Client: My target is a Cu-Zn superoxide dismutase from Alphaproteobacteria: MRNLVIGSLLLGLGACATPAERPPGATAGITDPSGRVVARASLRQAPGGIAVHVEAGGLPAGTYGVHLHAVGRCEPPAFASAGGHWNPTGRQHGRDNPAGAHLGDLPNLVVGGDGRGVSDFTVAGGMLAGGGANVLLDADGAALVIHAQADDYRTDPSGNSGARIACGTIAPA

The starting design is a 68-residue minibinder: QRSRPYTPIEEEFYDYVAQSVADIFRQGRPFTNRDFADFQVEFVKRYPDANLTDDDFEEIRDDVLRAL

The predicted pose of the binder on its target:
């Protein structure tokens, strides 16, 4: 009876269960044109994509479009330095658009009368970092931008979400 | 596809982007997201009252790329 067939192969699989390394993570302090922090974001690599948490703490009550932008720069007042929406797959805007969505298309942030709001969303198929396809934090970095108006989830190229009112550079944690 | 003519300020941005992208291609390098962000920054700085939206900027970029 030969009992040594598989004992050494199990060592190669144990590394995927080892908790010594955290999943890749990133954060953003999201500021208005005067530099006041109005929201914070945390991003984390999950098996199915990028888990994005956005929490407002200083915006007026309302509904705001929220998008990932392709360049990690947030120069006030217009935040034009963040570039366009993050769209590595070349799709149209909007999760309700049959030709959509951009990978950077996030749900609207709904802010209550107390100035607070939370959004949680997973960007399916997105990679937070690395050298492969659909990488958010590539050589240009990335930013999270809050817009003045709600995203209609349909109208290419930006969902009629209006002006950029706050921006945060996404930085590895 | 755009269904209406550009305004004069939209034509100004189109011409700026078209020339800049053509210069990048003549240099033999790829046109990047950072390049277009820099075009937007320079345009907003030069024309702070133009009020082009994200929709305007991206439509014009796409129109330029289709024309080249």
């Amino acid at each position: 009876m030969r009992n040594l067939v598989i004992g050494s192969l199990l060592l190669g699989l144990g590394a995927c269960a080892t908790p010594a390394e955290r999943p890749p993570g990133a954060t953003a302090g999201i500021t208005d044109p005067s530099g006041r922090v109005v929201a914070r974001a945390s991003l984390r690599q999950a098996p199915g994509g990028i888990a994005v948490h956005v929490e407002a703490g200083g915006l007026p009550a309302g509904t705001y479009g929220v998008h990932l932008h392709a360049v990690g720069r947030c120069e006030p007042p217009a935040f034009a330095s963040a570039g366009g929406h993050w769209n590595p797959t070349g799709r149209q805007h909007g999760r309700d658009n049959p030709a959509g969505a951009h990978l950077g298309d996030l749900p609207n942030l709904v802010v209550g009368g107390d100035g607070r709001g939370v959004s949680d969303f997973t960007v399916a198929g997105g990679m937070l970092a690395g050298g492969g396809a659909n990488v958010l934090l590539d050589a240009d970095g990335a930013a999270l931008v809050i817009h003045a108006q709600a995203d209609d989830y349909r109208t290419d190229p930006s969902g009629n979400s209006g002006a950029r009112i706050a921006c945060g550079t996404i930085a590895p944690a | 596809q755009r269904s209406r003519p550009y305004t004069p300020i939209e034509e100004e941005f189109y011409d700026y982007v078209a020339q800049s992208v053509a210069d990048i291609f003549r240099q033999g390098r790829p046109f990047t997201n950072r390049d277009f962000a820099d075009f937007q920054v320079e345009f907003v700085k030069r024309y702070p009252d133009a009020n082009l939206t994200d929709d305007d900027f991206e439509e014009i970029r796409d129109d330029v790329l289709r024309a080249l």

How does it sit?

Consultant: All structures and outcomes here are computed predictions, unchecked by experiment. On binder helix 2, N33, A37 and V41 rest against a patch formed by target A70, V71, A80 and S81. Binder D38 makes a salt bridge with target R73, which binder R34 also touches despite their like charges. On helix 3, D54 pairs with target R164, while D55 and E58 lie against target P157 and hydrogen-bond to target S158 and H85, respectively.

Client: For the first trial, state whether R34H with V44F is favourable or unfavourable for binding.

Consultant: Unfavourable, by prediction. Histidine shortens the side chain lying along target R73, and phenylalanine adds bulk where valine only grazes target A78 and A80. The variant has no reliable placement, so its contacts cannot tell us which change hurts.

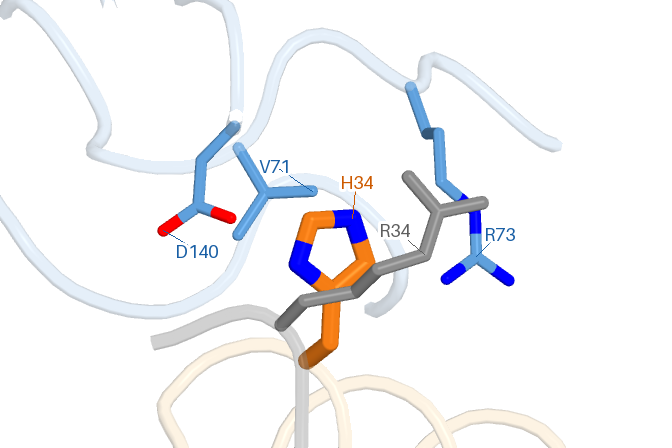
R34H beside target V71, R73 and D140, with the old side chain gray, the new one orange and target residues blue. The close-ups each come from a single predicted structure, whose polar contacts are dashed; a bond that most other predictions lack is treated as absent in the text.

Client: Does R34G with D55P weaken or strengthen the binder's grip?

Consultant: It greatly weakens the predicted grip, leaving no dependable pose. Glycine removes the side chain touching target R73. Proline cannot reproduce aspartate's hydrogen bonds to target S158, and either change might also disturb its helix.

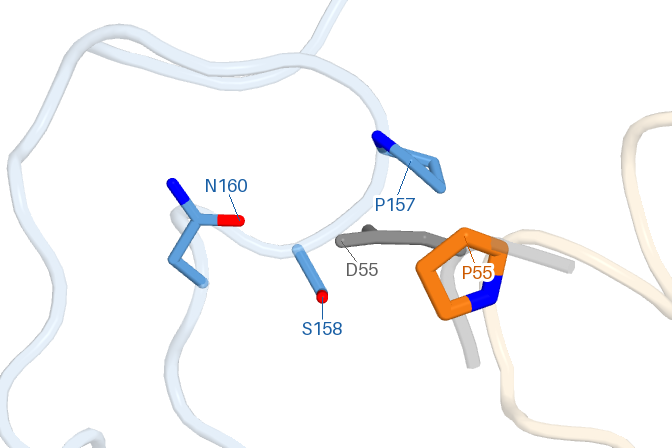
D55P beside target P157, S158 and N160.

Client: Is the variant with D55V and E58D worse at binding than the current lead?

Consultant: Yes, it is predicted to be far worse. Valine lacks the oxygens to hydrogen-bond with target S158, and the shorter aspartate may not reach the backbone of target H85. That is inference, as no convincing pose emerges.

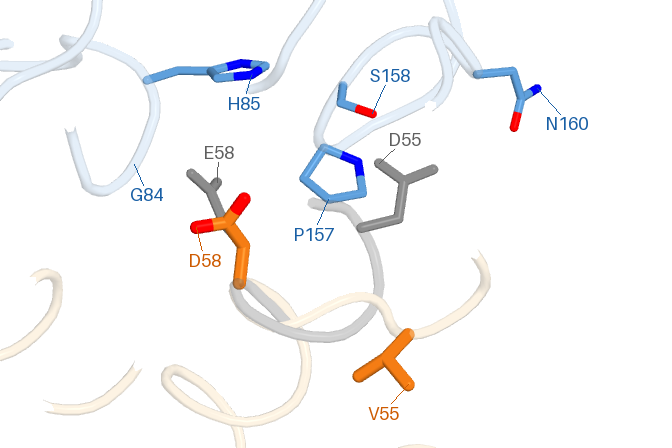
D55V and E58D laid onto the earlier pose, with target G84, H85, P157, S158 and N160.

Client: Might D54S with D55S be expected to bind more poorly?

Consultant: Yes, much poorer binding is expected, and the binder's position becomes uncertain. Serine is polar but uncharged, so it cannot replace the salt bridge to target R164 and may hold target S158 less well.

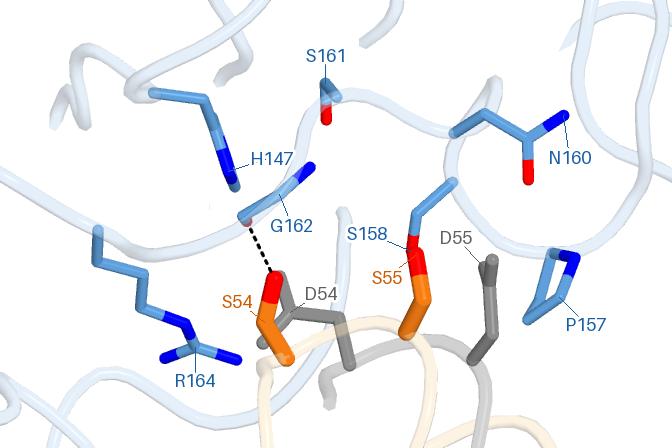
D54S and D55S near target P157, S158, N160 and R164.

Client: Does P5D with S20R improve binding?

Consultant: No, the prediction is roughly neutral. Binder position 5 sits in a loop and position 20 in helix 1, and neither keeps contact with the target before or after. The starting design remains the current lead.

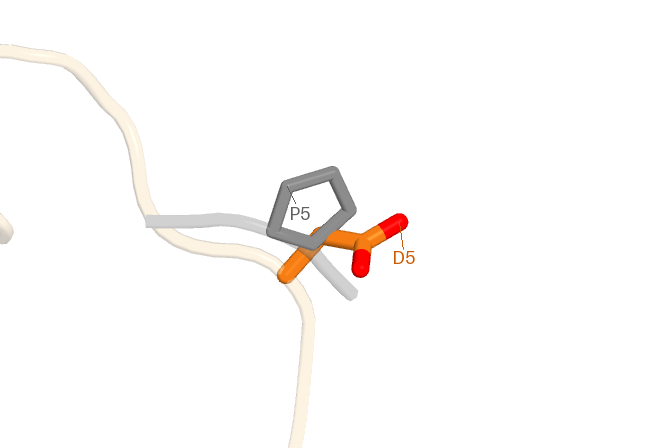
P5D, with no target residue near enough to draw.

Client: I only have budget for variants that improve binding. Does F25R with Q40M qualify?

Consultant: It qualifies; predicted binding goes up, and both changes join the current lead. On binder helix 2, Q40 only brushes target A80, G83, G84 and R164, whereas methionine settles against A80 and G83. A flexible, nonpolar chain plausibly suits those small residues. Binder position 25, in helix 1, has no lasting contact either way, but this trial cannot separate the two changes.

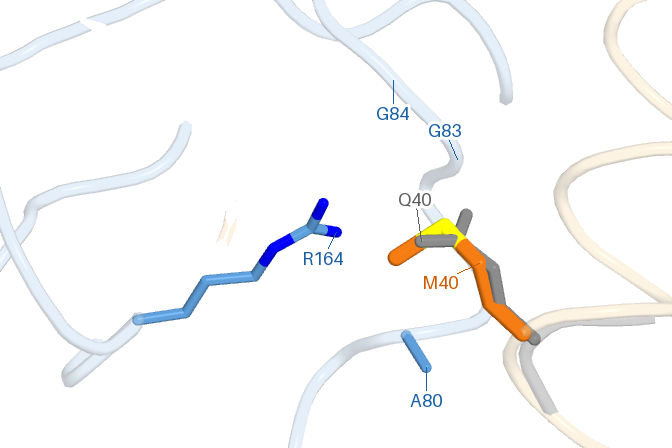
Q40M beside target A80, G83, G84 and R164.

Client: State whether N33W with D55H is favourable or unfavourable.

Consultant: Strongly unfavourable in the prediction, with no trustworthy pose. In the current lead, N33 touches target A70, and D55 hydrogen-bonds to the backbone of target S158 and N160. Tryptophan may crowd the first site, and histidine's ring may fit that target loop poorly.

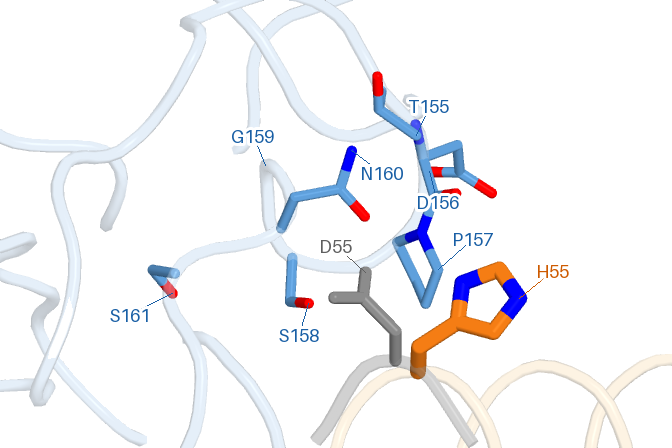
D55H beside the target loop from T155 to S161.

Client: Could you advise whether R34K with D38Q weakens or strengthens the grip?

Consultant: It weakens the modelled grip. Binder R34 and D38 form salt bridges with target D140 and R73, respectively. Lysine still touches D140 but without the bridge, and glutamine makes no steady contact. Losing both charge pairs probably explains the decline.

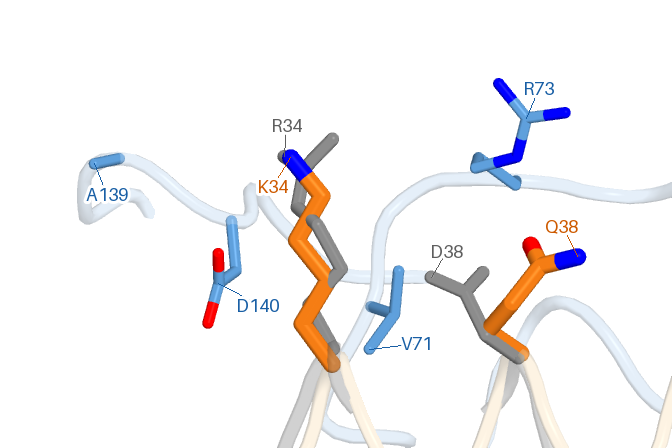
R34K and D38Q with target V71, R73, A139 and D140.

Client: Is the variant with R34H and A37D worse than the current lead?

Consultant: Yes, its computed binding is far worse, and it cannot be placed reliably. Histidine is unlikely to keep the bridge to target D140. Binder A37 nestles against target V71 and S81, where a larger, charged side chain could be costly to bury.

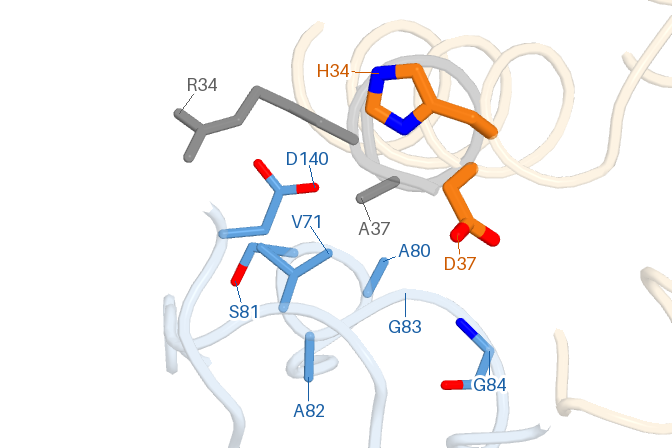
A37D and R34H near target V71, A80, S81 and D140.

Client: Might N51G with E58D bind more poorly?

Consultant: Yes, poorer binding is expected. At binder position 58, aspartate still touches target P157 but loses glutamate's packing and backbone hydrogen bond with target H85, presumably through shorter reach. Binder loop position 51 stays out of steady contact, though glycine could loosen the loop.

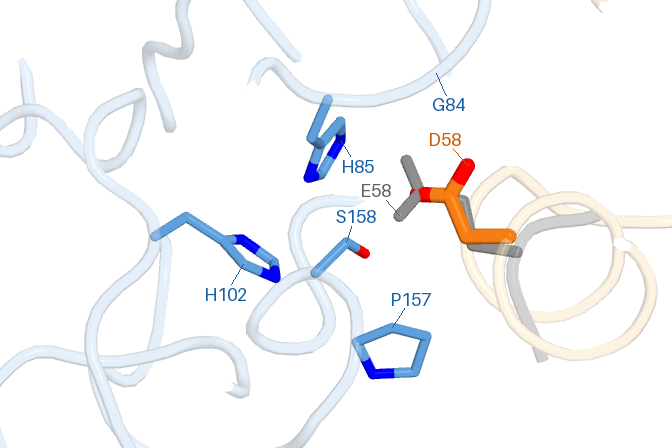
E58D near target G84, H85 and P157.

Client: Does V44I with E58F improve binding?

Consultant: Yes, predicted binding improves, and both changes are carried forward. Binder F58 gives up the hydrogen bond to target H85 and lies across target G83, G84 and P157. Glycines leave their backbone exposed, which likely suits a flat ring. Binder I44, like valine, only skims target A78 and A80, though its contribution is not isolated. Meanwhile, binder A37 loses touch with target V71, and binder M40 with target G83.

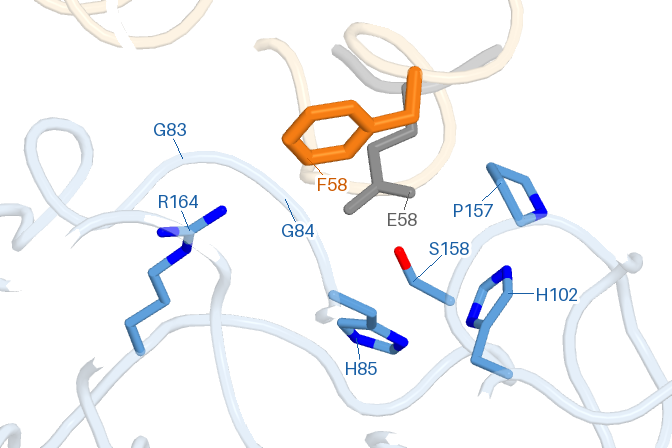
E58F near target G83, G84, H85 and P157.

Client: Does D54E with F58S qualify for my budget?

Consultant: It doesn't; predicted binding falls sharply. Binder E54 keeps the salt bridge to target R164 but not the packing, and serine retains only target P157 of the ring's partners. Binder M40 regains target G83, while binder D55 stops resting against target S158. Lost packing along helix 3 is a plausible cause.

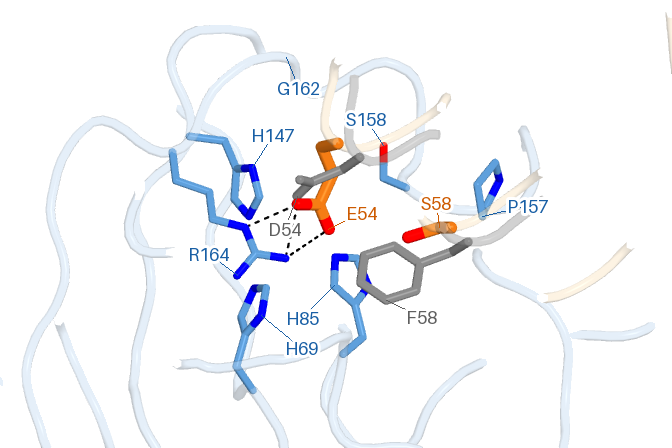
D54E and F58S near target H85, P157, S158 and R164.

Client: Is Y6F with L65R favourable or unfavourable?

Consultant: Neither; it looks neutral in the prediction, so the current lead stays. These binder positions, in a loop and helix 3, have no persistent target contact before or after. Elsewhere, binder F58 trades target G83 for S158, to which binder D55 gains a hydrogen bond.

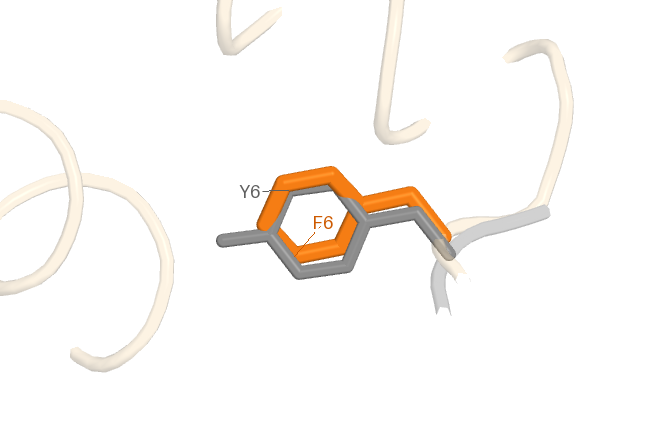
Y6F, with no target residue within drawing range.

Client: Does V41R with D55S weaken or strengthen the grip?

Consultant: Neither; the predicted grip is essentially unchanged, and the changes are not kept. Binder V41 touches target A80 and S81, and binder D55 holds the loop around target S158, yet neither replacement makes steady contact. The binder adopts a different pose, so this does not show that the original pose can spare them. The contacts do not explain the tie.

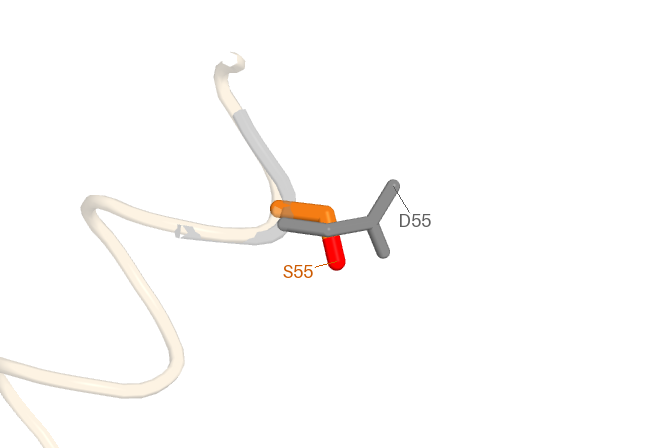
D55S, with the old binder laid onto the new pose and no target residue near enough to draw.

Client: Is the variant with D54N and F58E worse than the current lead?

Consultant: Yes, far worse by prediction. Binder N54 touches target R164 without a salt bridge. Binder E58 picks up that bridge and keeps target G84 and P157, but loses G83. Binder D55 exchanges its packing and backbone hydrogen bond at target S158 for a side-chain bond, and binder R34 no longer leans on target R73. The relocated charge apparently cannot make up for these losses.

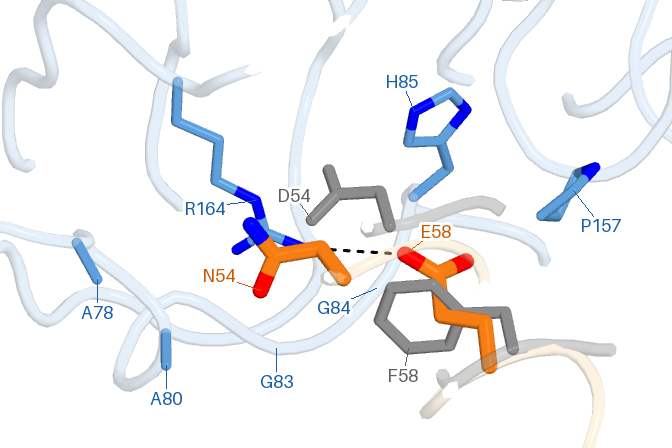
F58E and D54N near target G83, G84, P157 and R164.

Client: Which design is best overall?

Consultant: The one carrying F25R, Q40M, V44I and E58F, predicted with a confident interface to bind far better than the start: QRSRPYTPIEEEFYDYVAQSVADIRRQGRPFTNRDFADFMVEFIKRYPDANLTDDDFFEIRDDVLRAL

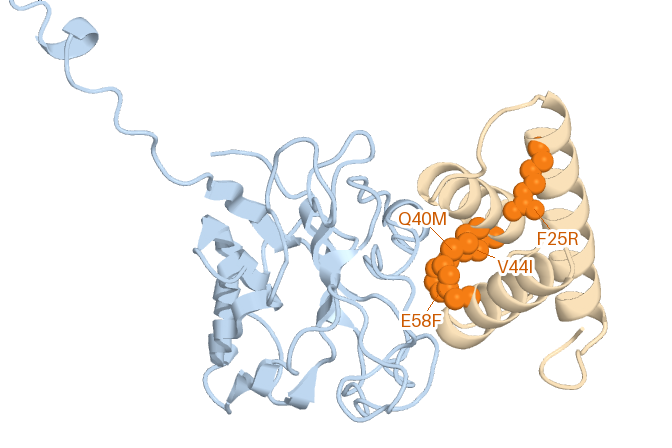
The final complex, target pale blue and binder pale orange, with side chains that differ from the start as orange spheres.

Client: What does this target want from a binder?

Consultant: The predictions favour nonpolar packing supported by charge pairs. On binder helix 2, that means small A37 and hydrophobic M40 and V41 over target A80 and S81, with binder R34 and D38 facing target D140 and R73. On helix 3, they favour D54 against target R164, D55 bonding to the backbone of target S158 and N160, and an aromatic ring at 58 over target G83, G84 and P157.

In this pose, they argue against removing those charges, putting a charge at binder position 37, or using a small or acidic residue at 58. Every trial pairs two changes, so each single-position preference remains an inference.